# Shaping a minibinder against Pc08

The target is Pc08, a pallidipin-like protein from Panstrongylus, and the binder is a 63-residue miniprotein with two helices joined by a loop.

Target sequence: MKMIIAITFLGILMHAFGKDCELQPAVANFNFERYFKIPHFYVTHSKNGPKERVCREHEFKKIRTERIETLVLEVYTTKGKEHKTLLDCVELPKSGKPGQFSVNCDVRGTHEKIQLETSIIATDYNKYALLQTCTQSGILITKEDILVLQTSTNQVDETVKPVFRRLKYSLDEWYSRTKFNCDEVKK

Starting design: GPFTKEELIKLILKIIEEIIKSAKFAKKYPPIFPGFDEDDEKKAKEVIKILMELIKMLLEDDD

In silico complex, binder last:
Amino acid sequence: MKMIIAITFLGILMHAFGKDCELQPAVANFNFERYFKIPHFYVTHSKNGPKERVCREHEFKKIRTERIETLVLEVYTTKGKEHKTLLDCVELPKSGKPGQFSVNCDVRGTHEKIQLETSIIATDYNKYALLQTCTQSGILITKEDILVLQTSTNQVDETVKPVFRRLKYSLDEWYSRTKFNCDEVKK
Amino acid sequence: GPFTKEELIKLILKIIEEIIKSAKFAKKYPPIFPGFDEDDEKKAKEVIKILMELIKMLLEDDD
Repeated sequence: MKMIIAITFLGILMHAFGKDCELQPAVANFNFERYFKIPHFYVTHSKNGPKERVCREHEFKKIRTERIETLVLEVYTTKGKEHKTLLDCVELPKSGKPGQFSVNCDVRGTHEKIQLETSIIATDYNKYALLQTCTQSGILITKEDILVLQTSTNQVDETVKPVFRRLKYSLDEWYSRTKFNCDEVKK
Repeated sequence: GPFTKEELIKLILKIIEEIIKSAKFAKKYPPIFPGFDEDDEKKAKEVIKILMELIKMLLEDDD
């Protein structure tokens, strides 16, 4: 019967494309208060980010135990044209998973919304964090990234090298903002 | 089942629309959807092609 064949095939197709991004465990004994005392991060490296200039910053605007308001600035170049995006994000801790968050962002100046999940997989609570992101667009598109967040853009490689060695990541394979000029980026 | 033929076709058309919208959205924000490339676009197009063939099969009458 054509109906049964169609329904079965649709189910198989949706299952084949339903592969989710799996969050890594957050850093052991994640300390919420220590982490969010850091007011601002630059994104200095990205495992899967664009290979053109990308200048990104995260600012924690309002912090409550079950809700963090974060401003994300992204300035990136595509085919020689600069684009600027401001994301007004709300981060909600995931129940029973300290250091993991459900994040909902509004794209400022539009009606567009972005949903992602994150895991703070490493941090020293002072200079850096490694943030894994799983971002979804509809039911078929899921993309993962791992971001190096740092409080300063100085001595970037010296902060990152020991962490990458411990985690067996290859620094040379990641996007690095140090290969581009991000000094003139303003909110 | 719970669907008429026409309701199933409408559902498939809605899924096609959502795939197109999702792909356009991912392409618009490269830092947020890292690594979205021509391979992802090809996969989306192939899924749409398959869904269109399902609709074509459902529209064929065996009478």

The binder's helices lie against the target's hydrophobic N-terminal helix, and its first helix also meets the target's turn from Ser137 to Leu140. The binder's loop, from Tyr29 to Phe36, spreads over target strands bearing Tyr76, Ile114 and Thr135.

All structures and outcomes here are computed by a prediction model, not measured, and real binding may differ. Every replacement is in the binder, and each design is compared with the current lead, initially the starting design.

## 1. Ser22Asp and Pro31Gly

Ser22Asp with Pro31Gly gives a predicted loss. In the first helix, Asp22 lacks serine's hydrogen bond to the backbone of target Ser137. In the loop, Gly31 keeps a backbone bond to target Arg56 but gives up proline's packing on target Pro50, Val54, Arg56 and Tyr76. Either change could be responsible.

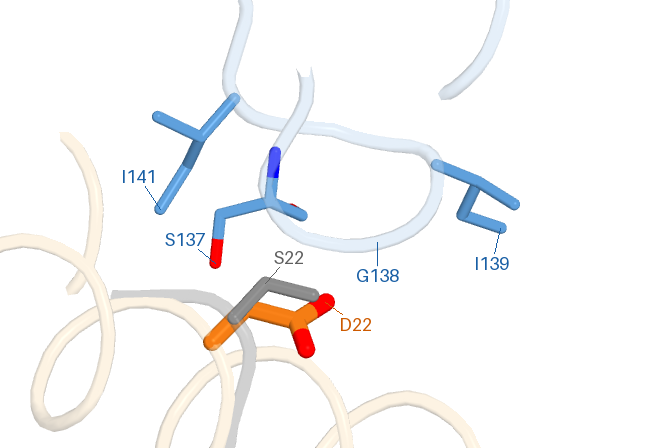
Ser22Asp near target Ser137 and Ile141, with the old side chain gray, the new one orange and target residues blue. Each close-up shows one of several predicted models, with close polar atoms joined by dashes; some don't hold up in repeat predictions, and the text doesn't count them.

## 2. Leu8Tyr, Tyr29His and Leu51Ile

With Leu8Tyr, Tyr29His and Leu51Ile, the design ranks lower. Tyr29 packs on target Val107 and Glu112 and hydrogen-bonds to the latter, whereas His29 only rests on target Thr78, a plausible cost. Tyr8 keeps leucine's partners, and Ile51 shifts from target Leu13 to Leu10.

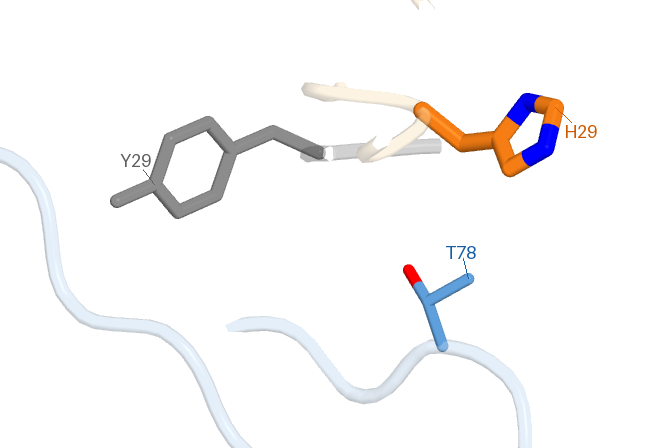
Tyr29His near target Thr78, with the old binder laid onto the new pose.

## 3. Phe25Thr, Tyr29Pro and Ile32Ser

Phe25Thr, Tyr29Pro and Ile32Ser bring a large predicted loss. The model cannot place this binder reliably, so its new contacts are unknown. The original side chains together cover target Leu87, Val107, Glu112 and Ile114, and shrinking them all may remove too much nonpolar surface.

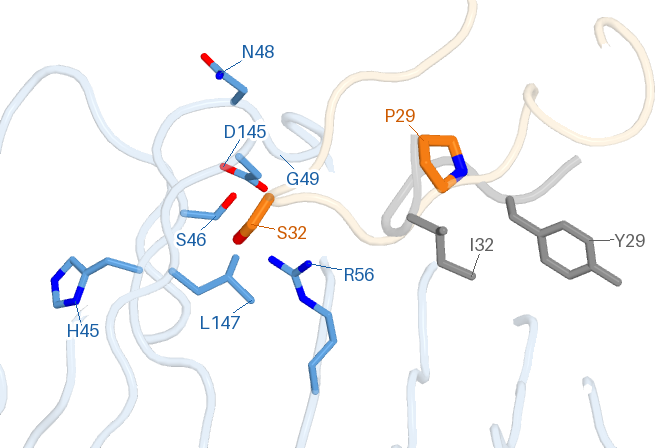
Ile32Ser and Tyr29Pro laid onto the earlier pose, with target Asn48, Arg56 and Asp145.

## 4. Lys5Ser, Leu8Phe and Phe33Leu

The model finds Lys5Ser, Leu8Phe and Phe33Leu together much less likely to bind. Position 5 only grazes the target, and Phe8 adds packing on target Ala6 and Leu10. Leu33, however, loses target Gln136 while picking up Lys143. Binder Ser22's backbone bond and Lys28's salt bridge also vanish, suggesting a disturbance around the loop.

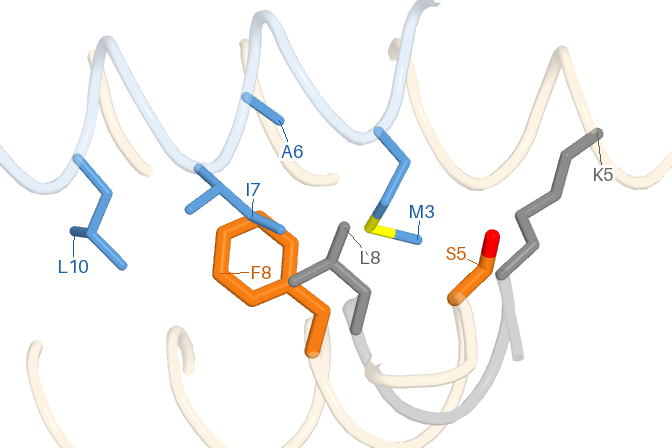
Leu8Phe and Lys5Ser beside target Met3, Ala6, Ile7 and Leu10.

## 5. Tyr29His, Pro31Gly and Glu60Gln

Combining Tyr29His, Pro31Gly and Glu60Gln lowers the ranking. His29 hydrogen-bonds to target Glu112 without tyrosine's packing, and Gly31 again has no side chain to cover target Val54 and Tyr76. Gln60 keeps its backbone bond to target Lys2, so the thinner loop packing is the likelier cause.

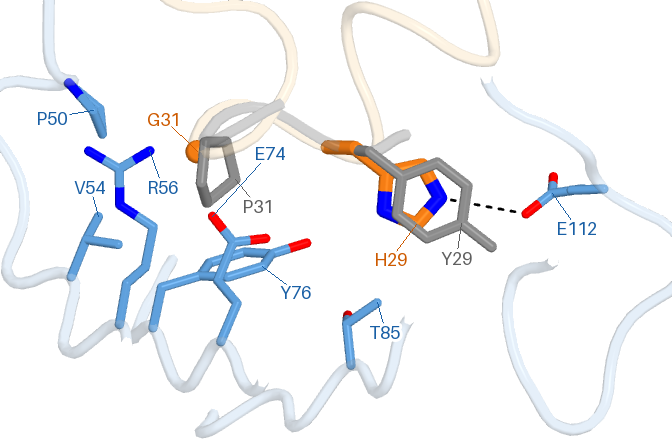
Pro31Gly and Tyr29His with target Val54, Tyr76 and Glu112.

## 6. Pro34Arg and Leu54Phe

A predicted loss follows Pro34Arg and Leu54Phe. Arg34 keeps target Asn48 but trades Lys143 and Asp145 for Gly49 and Pro50, while binder Ile32 loses its backbone bond to target Thr135. Proline's rigidity may help hold the loop in shape. Phe54, like leucine, packs on target Phe9.

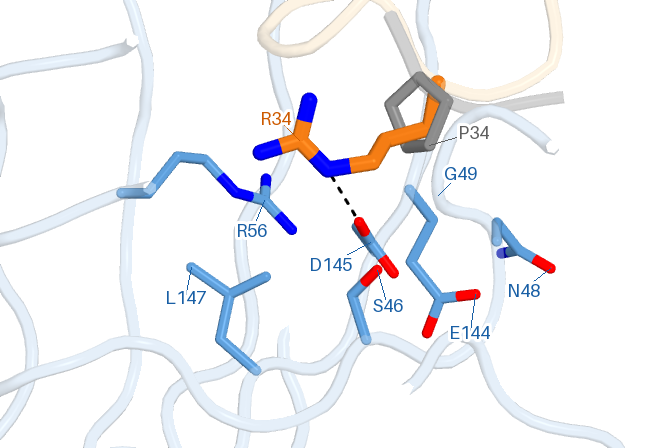
Pro34Arg near target Asn48, Gly49 and Asp145.

## 7. Phe33Leu and Val47Ile

The pair Phe33Leu and Val47Ile ranks lower. Leu33 again misses target Gln136, and the same Ser22 and Lys28 interactions disappear as in design 4, hinting that the aromatic ring steadies this region. In the second helix, Ile47 retains target Phe17 but loses Leu13 and Leu140.

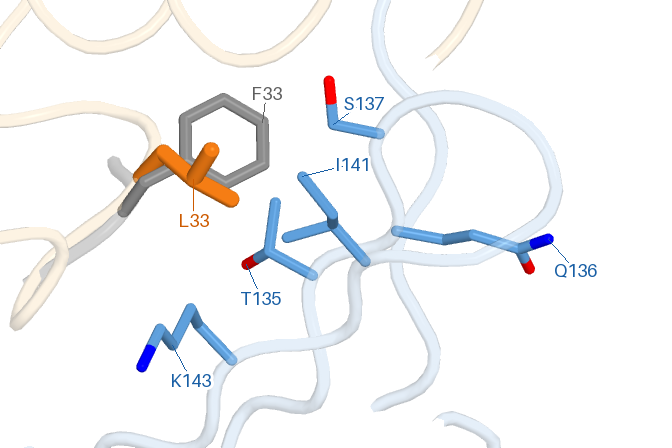
Phe33Leu against target Thr135, Gln136, Ser137 and Lys143.

## 8. Glu18Asp and Met57Trp

Glu18Asp with Met57Trp gives a predicted gain and becomes the current lead. Glu18 has no lasting contact, but the shorter Asp18 packs on target Gly138 and Ile139 and hydrogen-bonds to the Ile139 backbone. Carboxylates suit the exposed backbone amides of turns. Trp57 keeps methionine's packing on target Lys2, Ile5 and Ala6 and adds a backbone bond to Lys2. Either could contribute.

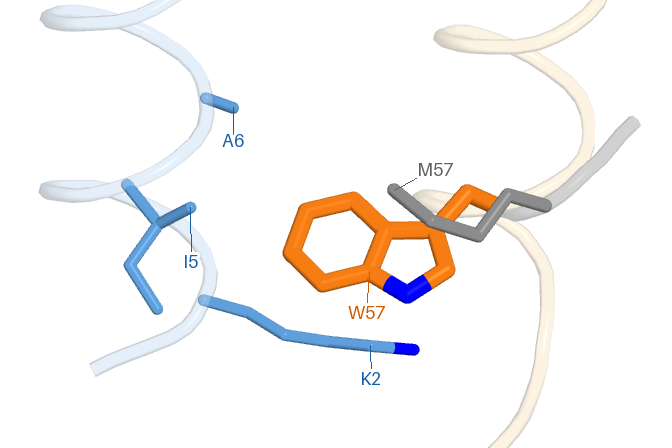
Met57Trp beside target Lys2, Ile5 and Ala6.

## 9. Asp18Ile, Ser22Gln and Asp61Ser

Asp18Ile, Ser22Gln and Asp61Ser drop the ranking sharply. Ile18 cannot hydrogen-bond through its side chain and loses hold of the target's turn, while Gln22 lacks serine's bond to the target Ser137 backbone. Position 61 stays peripheral. The turn appears to favor short polar partners.

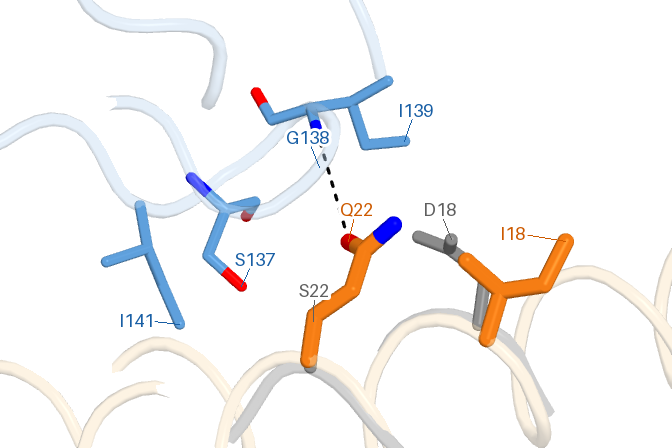
Ser22Gln and Asp18Ile beside target Ser137, Gly138 and Ile139.

## 10. Ile15Trp and Ile19Val

Ile15Trp and Ile19Val leave the ranking about level, and neither is kept. Trp15 covers the same target Leu10, Met14 and Ile139 as isoleucine, and Val19 still reaches target Leu140. These sites seem to accept nonpolar side chains of different sizes.

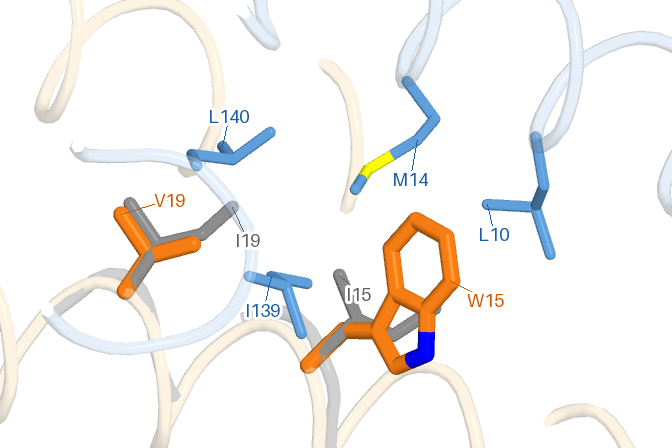
Ile15Trp and Ile19Val against target Leu10, Met14, Ile139 and Leu140.

## 11. Leu8Ile and Trp57Arg

Little changes in the ranking with Leu8Ile and Trp57Arg, so the current lead stays. Ile8 lets go of target Met3 and Ile7, and Arg57 exchanges tryptophan's contacts for target Met1. That these losses cost so little suggests the tip of the target's helix is forgiving.

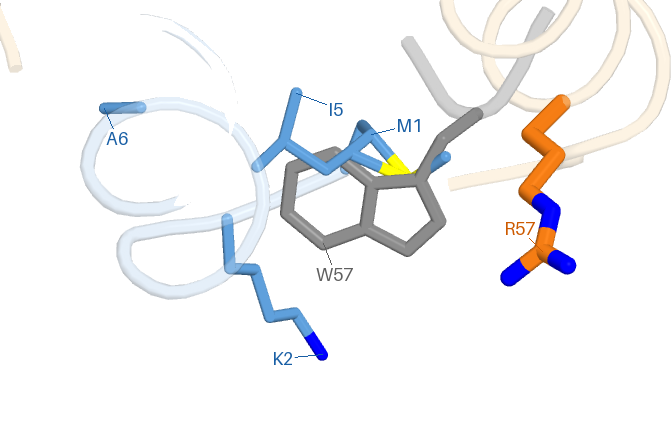
Trp57Arg near target Met1, Lys2, Ile5 and Ala6.

## 12. Asp18Met, Ala23Lys and Asp62Ser

By the model, Asp18Met, Ala23Lys and Asp62Ser make binding less likely. Met18 touches target Ile139 but loses the hydrogen bond and the Gly138 contact, echoing design 9. Position 23 still only brushes target Ile141, and Ser62 leaves target Lys2, which may add to the cost.

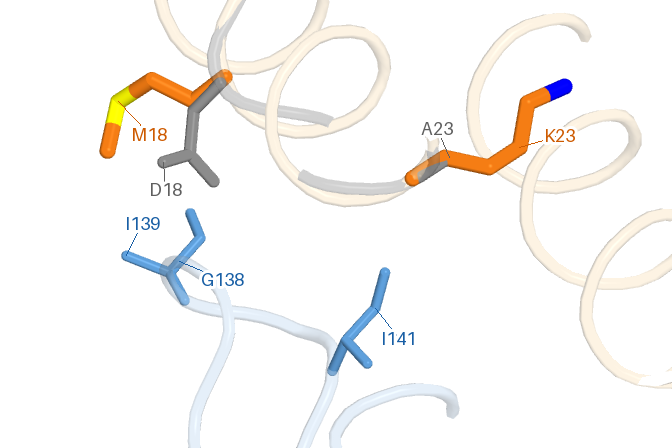
Asp18Met and Ala23Lys near target Gly138, Ile139 and Ile141.

## 13. Phe3Tyr, Pro31Leu and Glu60Tyr

Phe3Tyr, Pro31Leu and Glu60Tyr rank about even with the current lead and are set aside. Leu31 keeps proline's packing and adds target Glu74, but loses the backbone bond to target Arg56. Tyr3 stays on target Ile7, and Tyr60 releases target Lys2. Gains and losses may cancel.

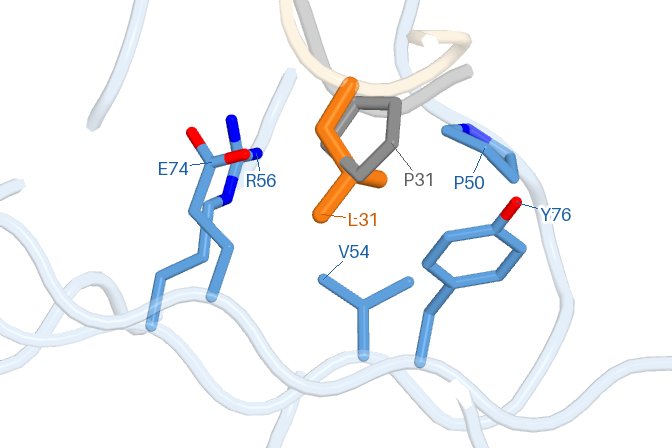
Pro31Leu among target Pro50, Val54, Arg56, Glu74 and Tyr76.

## 14. Ile19Val and Ile32Ala

With Ile19Val and Ile32Ala, the design ranks higher and becomes the current lead. Val19 keeps target Leu140. Ala32 retains target Ile114 and the backbone bond to Thr135 but sheds its other packing, while binder Tyr29 now reaches Ile114 too. A smaller residue may let the loop settle, though the contacts do not clearly explain the gain.

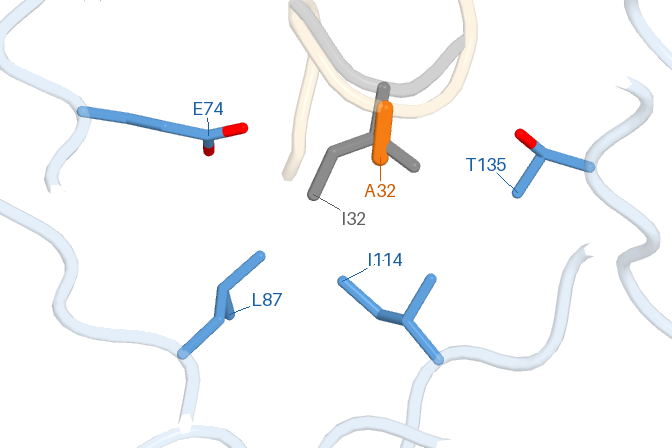
Ile32Ala with target Glu74, Leu87, Ile114 and Thr135.

## 15. Pro30Arg and Trp57Tyr

Pro30Arg and Trp57Tyr produce a predicted loss. Arg30 swaps packing on target Tyr76 for a salt bridge with target Glu52, and binder Tyr29, Pro34 and Phe36 each lose packing. An exposed salt bridge may be poor compensation for a looser loop. Tyr57 keeps most of tryptophan's contacts, missing target Ala6.

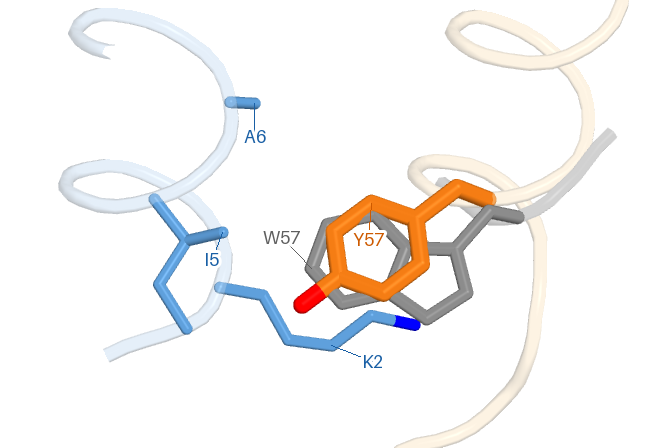
Trp57Tyr beside target Lys2, Ile5 and Ala6.

## 16. Phe25Gln, Pro31Leu and Lys43Glu

The model rates Phe25Gln, Pro31Leu and Lys43Glu together as more likely to bind, making this the current lead. Gln25 replaces phenylalanine's packing with hydrogen bonds to target Glu112, Ser137 and the Lys113 backbone. Leu31 extends its site's packing to target Pro50 and Arg56. Lys43 sits near the like-charged target Lys19, whereas Glu43 forms a salt bridge with it and packs on target Phe17. All are plausible contributors.

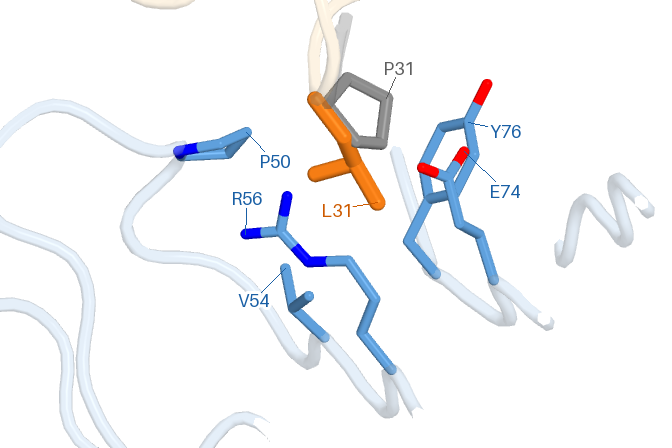
Pro31Leu with target Pro50, Val54, Arg56, Glu74 and Tyr76.

## 17. Ile15Gln, Leu31Pro and Trp57Met

The ranking falls with Ile15Gln, Leu31Pro and Trp57Met. Polar Gln15 hardly meets the nonpolar target Leu10 and Met14, and nearby binder Asp18 loses its packing on the turn. Pro31 regains the backbone bond to target Arg56 but covers less surface. Met57 loses target Ile5 and the bond to Lys2. The blame cannot be apportioned.

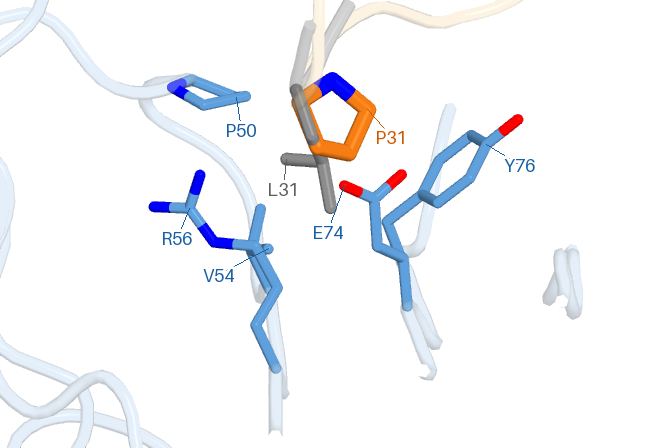
Leu31Pro among target Pro50, Val54, Arg56, Glu74 and Tyr76.

## 18. Thr4Leu and Phe33Asp

Thr4Leu and Phe33Asp give a large predicted loss. Position 4 only skims target Met3 either way. Asp33 keeps target Lys143 but abandons Thr135, Gln136 and Ser137, and binder Ser22 and Gln25 lose hydrogen bonds to Ser137. A small charged group probably cannot replace the ring's broad packing.

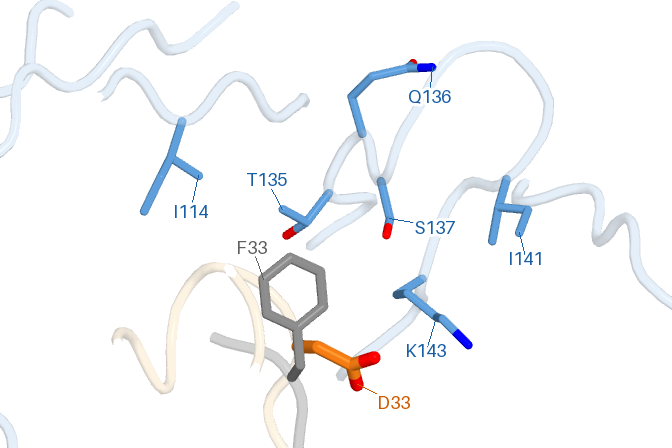
Phe33Asp near target Thr135, Gln136, Ser137 and Lys143.

## The final design and what Pc08 favors

Design 16 is the best overall, ranking far above the start with a confidently predicted interface. It carries Glu18Asp, Ile19Val, Phe25Gln, Pro31Leu, Ile32Ala, Lys43Glu and Met57Trp.

Final sequence: GPFTKEELIKLILKIIEDVIKSAKQAKKYPLAFPGFDEDDEKEAKEVIKILMELIKWLLEDDD

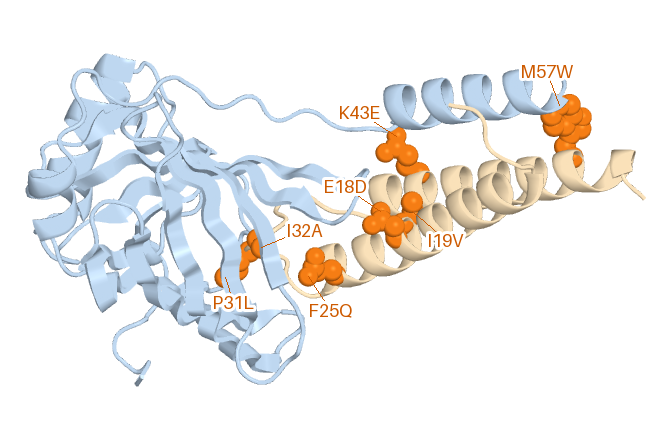
The final complex, with the target pale blue, the binder pale orange and side chains that differ from the start as orange spheres.

Because replacements come in groups, preferences at single positions are inferences. In the binder's loop, the predictions favor aromatic Tyr29 and Phe33 against the target's strands, prolines at 30 and 34, leucine or proline at 31, and a small alanine at 32 that keeps the backbone bond to target Thr135.

At the target's Ser137 to Ile139 turn, they favor short hydrogen-bonding side chains, binder Asp18 and Ser22, with Gln25 reaching across to target Glu112. Along the target's N-terminal helix, they favor nonpolar residues at binder positions 15, 47, 50, 51 and 54, plus an acid at 43 facing target Lys19. Positions 8 and 57 appear more tolerant.

The predictions argue against histidine or proline at binder position 29, glycine at 31, arginine at 30 or 34, nonpolar residues at 18, larger residues at 22 and glutamine at 15. Above all, they favor keeping Phe33, since every design that replaces it ranks lower.